Target, an HNH homing endonuclease from Caudoviricetes: MIEEWKDIKGYEGLYQVSNLGNVYSNITKKKLKARIKIHSYLGVVLYNNEVAKHYTIHRLVAEAFIPNPENKPQVNHIDEDKTNNMVPNLEWVTAKENANHGTRNKRMSHRIKAIDIATGEYNNYNSIRECGRKLNISSGNISKQLNRKIKHVGGYVFEYSK

Starting nanobody, numbered sequentially like the target: QVKLEESGGGLVQAGGSLRLSCAASERTLSKYPMAWFRQAPGAEREFVAVIRKDASDTYYADSVKGRFTISRDNAKVTVYLQMNNLKREDTAVYFCAVIVPDEDDDDDKLKFYWGQGTQVTVSS

Folding the sequences together gives this model.
Amino acid sequence: MIEEWKDIKGYEGLYQVSNLGNVYSNITKKKLKARIKIHSYLGVVLYNNEVAKHYTIHRLVAEAFIPNPENKPQVNHIDEDKTNNMVPNLEWVTAKENANHGTRNKRMSHRIKAIDIATGEYNNYNSIRECGRKLNISSGNISKQLNRKIKHVGGYVFEYSK
Amino acid sequence: QVKLEESGGGLVQAGGSLRLSCAASERTLSKYPMAWFRQAPGAEREFVAVIRKDASDTYYADSVKGRFTISRDNAKVTVYLQMNNLKREDTAVYFCAVIVPDEDDDDDKLKFYWGQGTQVTVSS
């Protein structure tokens, strides 16, 4: 997935957010450090006119990249990994839909292939979460590898499979 | 004790040009980014342009690209904004800022030092 950048609303010219969940400062020319914030979401602090405001990265990504014509109030992590803020892992939801997430997660799960980098042998799994459980690898790291943010994890590379 | 003084504002016809200047009182500020912001009546203050320690290292708001040029003279600790092909939409109070990153702050904190502003009015 090619990284795309958009201005953050209210911070045009100052900060941008990417479809991969990165936040960039046009002032310092560097990516901001993500910090664990309220409810274990990743967040950043943005400065405009000396006022510091706290934002969660998943909301910044969704507001910039994911249409919300029904004005749903919440953003959900489809794979339930709150550190995976890539656009494909985010969706606008109501509180009721968020409470029913387990059912929705099954419908949105993708089969994946885990490939041993030493042998080339592979196994298929019905979801990222199943794969992570069986290999003792966090779902977030599997998602990062699937999106090629990291070269490999736990001795494996991953591919989406049909 | 940080003082920023803007000058060069005024009334100009659409299509015309103005050059804004902003002088900083502290020589140590020459190592930090300097920027221009503007605030139109009834609007929030918005970013216009920034120039970093390296004078070729600039960034512009989309609305001013190709028309405005930011530059600096580090010996005088002064930043300039050359505004060409001015439009009615450019009418605003223009503020100079020095932006000081806190390199040790885990939250990537920025501190802004502001001038008092200079009025630019573009007539039709």

All structures and binding effects here are predictions, not measurements.

Q: What happens when the nanobody's CDR3 changes from leucine 110 to methionine?

A: Computed binding goes down. Leu110 packs against the target's Ile27 and Tyr47, whereas methionine touches Ile27 and Thr28 but leaves Tyr47. Branched leucine may fit better between the two hydrophobic residues. The salt bridge to target Arg35 also passes from binder Asp106 to Asp107.

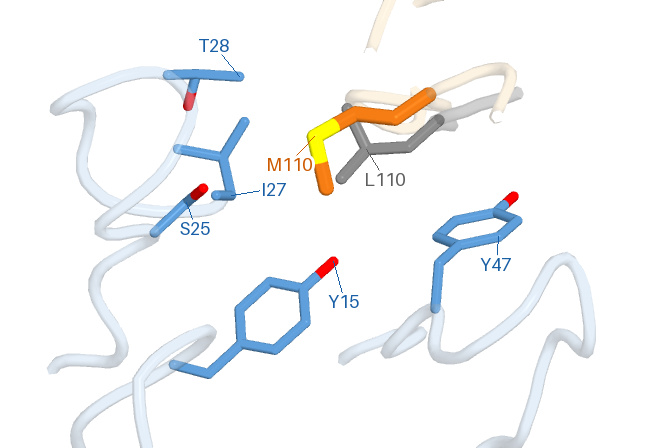
Leucine 110 to methionine near target Ile27, Thr28 and Tyr47, with the old side chain gray, the new one orange and target residues blue. Dashes in these pictures mark polar contacts in a single prediction; the text counts only contacts that most of the models share.

Q: How does aspartate 57 to asparagine, in CDR2, fare?

A: It comes out behind in the prediction. Asp57 packs against target Lys29 and forms a salt bridge with it, while neutral asparagine manages only a hydrogen bond, suggesting that the charge matters. Binder Trp114 also loses its hydrogen bond to target Asn49.

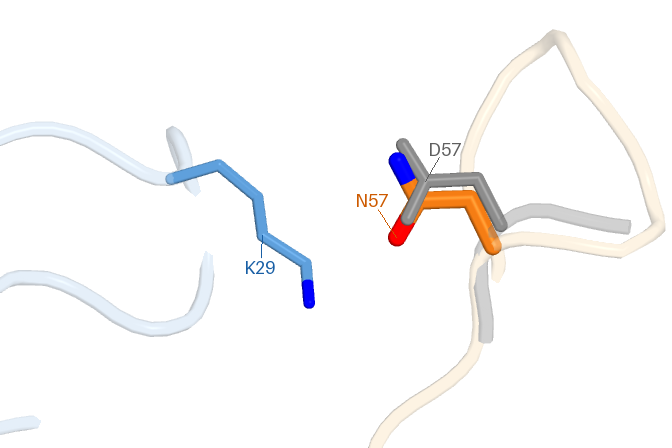
Aspartate 57 to asparagine beside target Lys29.

Q: What about proline 101 to leucine with aspartate 105 to glutamate, both in CDR3?

A: Predicted binding is about the same. Leucine rests on target Thr28 as proline does, and neither acid at 105 makes a lasting contact. Neither replacement is kept.

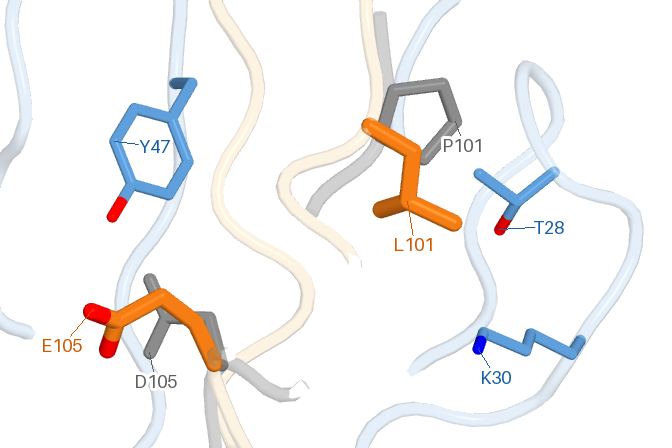
Proline 101 to leucine and aspartate 105 to glutamate, with target Thr28, Lys30 and Tyr47.

Q: What does aspartate 106 to glutamate do in CDR3?

A: Computed binding holds steady. Both acids pack against target Arg35 and pair with its charge, so the extra length seems to add nothing. Aspartate stays.

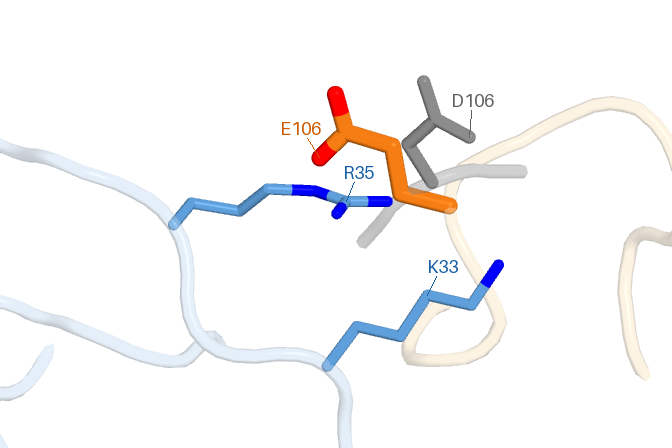
Aspartate 106 to glutamate near target Lys33 and Arg35.

Q: And phenylalanine 112 to histidine, also in CDR3?

A: This variant is predicted to bind far worse. Phe112 lies against the target's Tyr47 and Glu50, and the smaller, more polar histidine may be a poor substitute on that surface. The variant cannot be placed reliably on the target, so its own contacts are unknown.

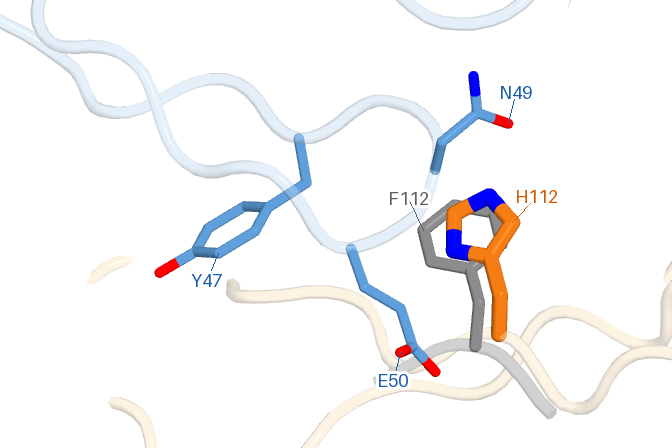
Phenylalanine 112 to histidine near target Tyr47, Asn49 and Glu50.

Q: What follows from arginine 52 to phenylalanine in CDR2, plus leucine 110 to valine?

A: The pair is computed to be unfavorable. Arg52 hydrogen-bonds to the backbone of target Asn26 and Ile27, but sits near the like charge of Lys29. Phenylalanine gives up both the bonds and the charge, packing on Asn26 and Lys29. Valine keeps leucine's partners, while binder Pro33 and Asp57 stop packing on target Ile27 and Lys29, respectively. Either replacement could be responsible.

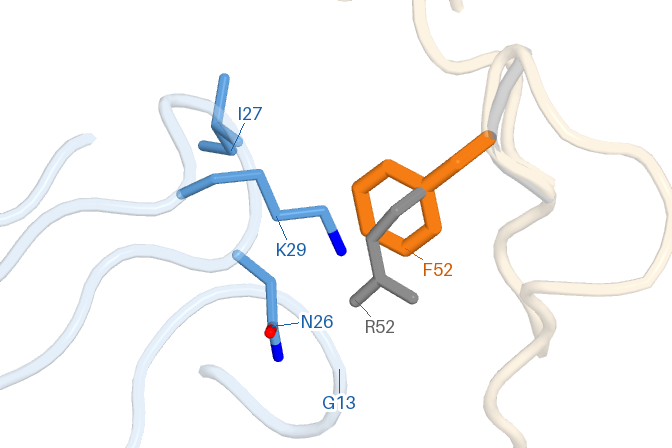
Arginine 52 to phenylalanine near target Asn26, Ile27 and Lys29, with the old binder superimposed on the new pose.

Q: How about aspartate 106 to leucine with leucine 110 to tryptophan?

A: Computed binding goes down sharply, and no trustworthy arrangement emerges. Leucine cannot form the salt bridge to target Arg35, and tryptophan may be too bulky between target Ile27 and Tyr47.

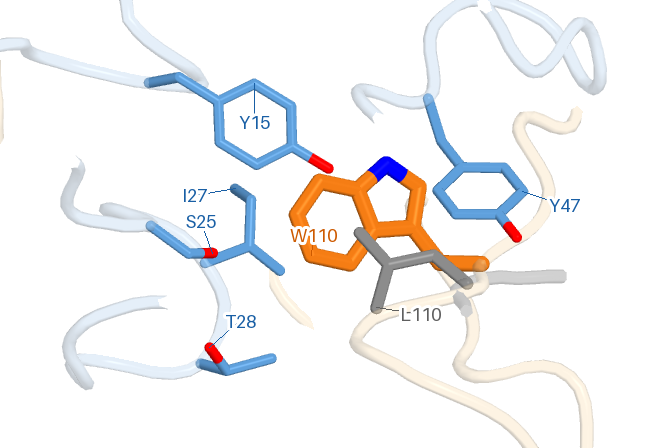
Leucine 110 to tryptophan among target Tyr15, Ile27, Thr28 and Tyr47.

Q: What is the effect of isoleucine 99 to alanine with aspartate 106 to isoleucine, both in CDR3?

A: The variant is predicted to bind worse, and its placement is uncertain. Alanine removes most of a side chain that packs on target Ile27, and isoleucine offers target Arg35 no charge. Their effects cannot be separated.

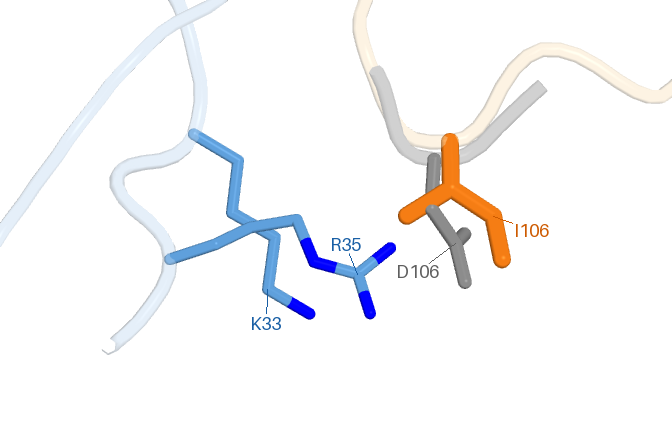
Aspartate 106 to isoleucine near target Lys33 and Arg35.

Q: Where does aspartate 106 to serine with leucine 110 to phenylalanine land?

A: It comes out far behind in the prediction, without a dependable pose. Serine drops the charge facing target Arg35, and a rigid ring may crowd the space that leucine fills beside target Ile27.

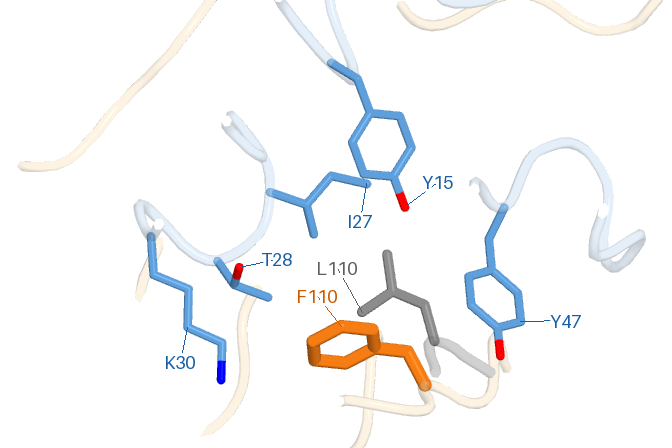
Leucine 110 to phenylalanine near target Ile27, Thr28 and Tyr47.

Q: What happens with valine 100 to threonine and lysine 109 to glycine, in CDR3?

A: Computed binding goes down. Neither residue at 100 steadily touches the target. Lys109 lies along target Tyr47, which glycine only grazes, and glycine may also loosen the loop. Binder Asp105 gains a hydrogen bond to Tyr47 and Asp107 takes over the Arg35 salt bridge, but binder Pro33 and Pro101 leave target Ile27 and Thr28.

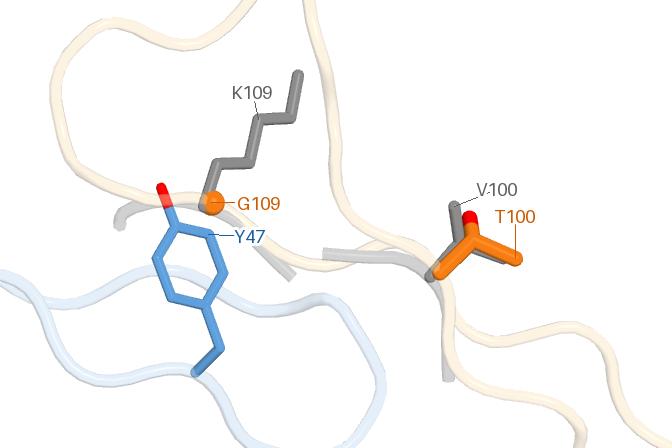
Lysine 109 to glycine and valine 100 to threonine, with target Tyr47.

Q: What if aspartate 105 to glycine accompanies leucine 110 to phenylalanine?

A: The combination is computed to be strongly unfavorable, with no reliable pose. Asp105 has no regular target contact to lose, though glycine could alter the loop. All three variants with an aromatic residue at 110 fall far behind, which points to crowding there, although none tests it alone.

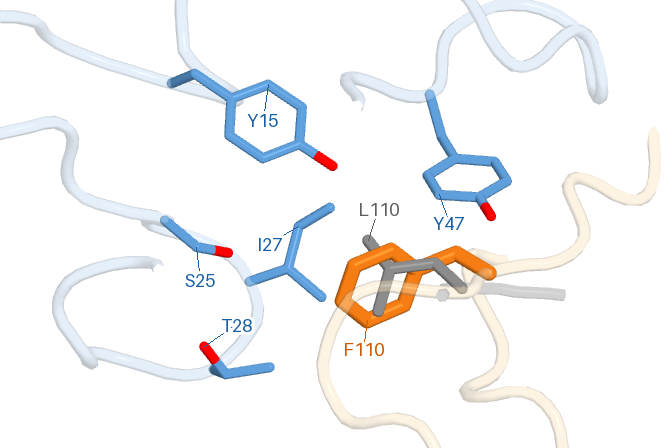
Leucine 110 to phenylalanine among target Tyr15, Ile27, Thr28 and Tyr47.

Q: How does arginine 52 to leucine fare with aspartate 106 to proline?

A: It is predicted to bind better and becomes the best design so far. Leu52 gives up arginine's backbone hydrogen bonds but packs on target Ile27 and Lys29, plausibly gaining hydrophobic contact while relieving repulsion. Charge removal may not be the whole story, since the Phe52 variant falls behind. Pro106 hardly reaches target Arg35, but binder Asp107 picks up the salt bridge. Binder Pro33 loses its contact with Ile27, and Trp114 its hydrogen bond to target Asn49. The gain belongs to the pair, and both carry forward.

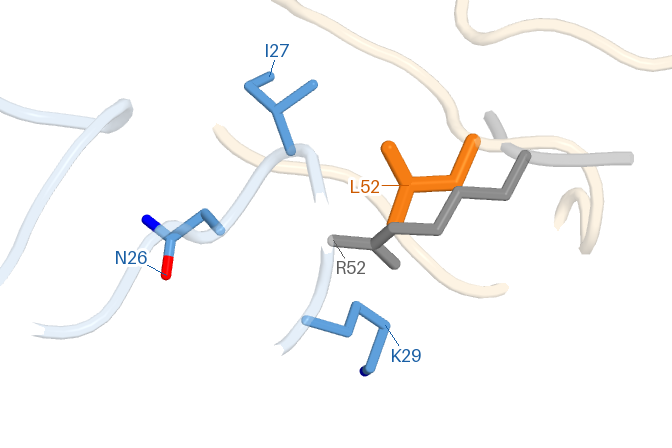
Arginine 52 to leucine beside target Asn26, Ile27 and Lys29.

Q: On this new background, what do valine 50 to glycine and aspartate 57 to alanine do in CDR2?

A: Computed binding goes down steeply. Val50's packing on target Ile27 and Asp57's salt bridge to target Lys29 both vanish, probably weakening the hold on that stretch. Binder Phe47 also leaves target Leu14. The Pro33 and Trp114 contacts return, apparently without compensating.

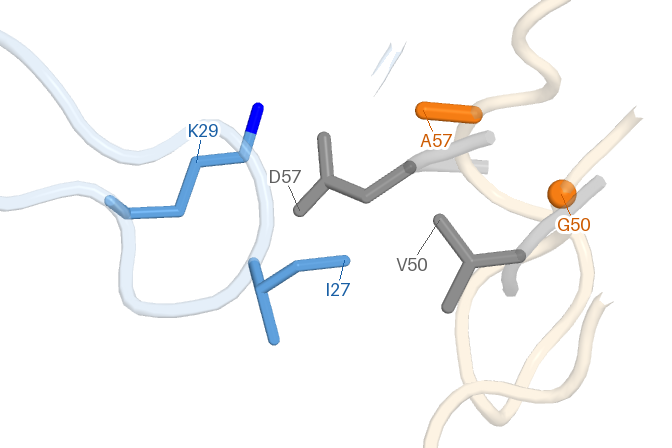
Valine 50 to glycine and aspartate 57 to alanine, with target Ile27 and Lys29.

Q: What about threonine 58 to alanine, in CDR2?

A: It comes out ahead in the prediction and is now the best design so far. The contacts do not explain why: neither residue consistently touches the target, and binder Asp108 loses a salt bridge to target Lys30.

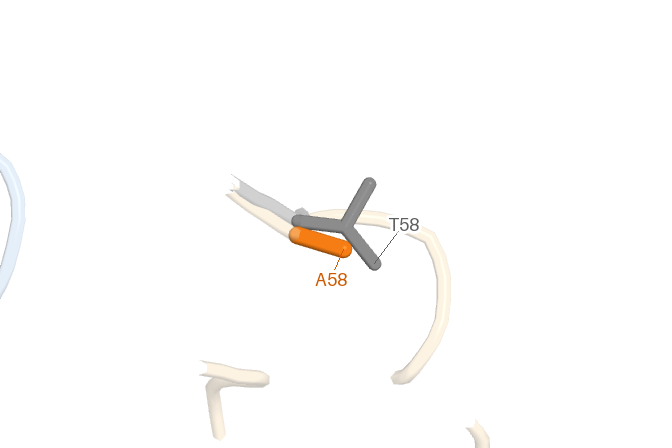
Threonine 58 to alanine, with no target residue near enough to draw.

Q: With Ala58 in place, what comes of valine 100 to isoleucine and aspartate 108 to tyrosine, in CDR3?

A: Computed binding goes up, and both replacements are kept. Position 100 still has no stable target contact. Asp108 packs on target Leu32, whereas tyrosine lies against Lys30, whose long hydrocarbon stem can suit an aromatic ring. Binder Trp114 stops packing on target Asn49, while framework Arg45 gains hydrogen bonds to Asn49 and a salt bridge to target Glu50. Neither replacement can be credited alone.

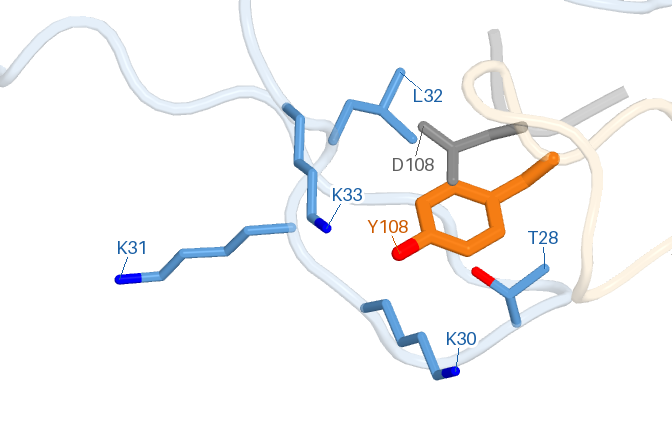
Aspartate 108 to tyrosine near target Lys30, Lys31 and Leu32.

This variant is the best overall and is predicted to bind far better than the start, with moderate confidence in its interface. It carries Leu52, Ala58, Ile100, Pro106 and Tyr108.

Final nanobody: QVKLEESGGGLVQAGGSLRLSCAASERTLSKYPMAWFRQAPGAEREFVAVILKDASDAYYADSVKGRFTISRDNAKVTVYLQMNNLKREDTAVYFCAVIIPDEDDPDYKLKFYWGQGTQVTVSS

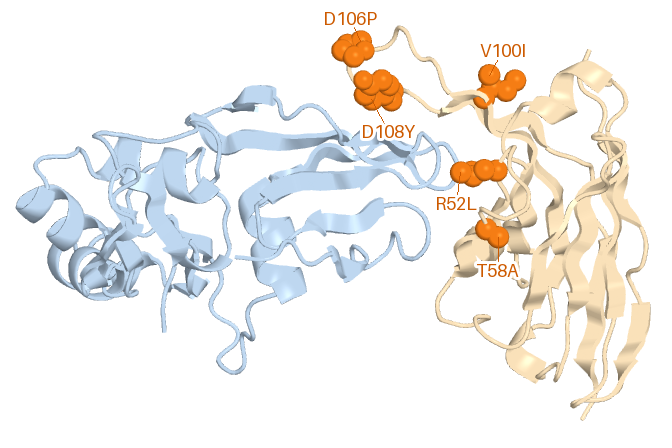
The final complex, with the target pale blue, the binder pale orange and the changed side chains as orange spheres.

The predictions favor aliphatic side chains around the target's loop residue Ile27, supplied by binder Val50, Leu52, Ile99 and Leu110. Leu110 also reaches target Tyr47, alongside binder Lys109. The target's strand lysines suit both acids and packing partners: binder Asp57 and Leu52 for Lys29, and Glu103 and Tyr108 for Lys30. Binder Arg45, Phe112 and Trp114 engage the target's Asn49–Glu50 loop, while Phe47 and Tyr59 cover target Gly13. An acid at binder position 106 appears dispensable.

The predictions argue against neutralizing binder Asp57, putting histidine at 112, or exchanging Leu110 for methionine. On the weaker evidence of paired replacements, they also disfavor aromatic rings at 110 and trimming the side chains at 50, 99 or 109.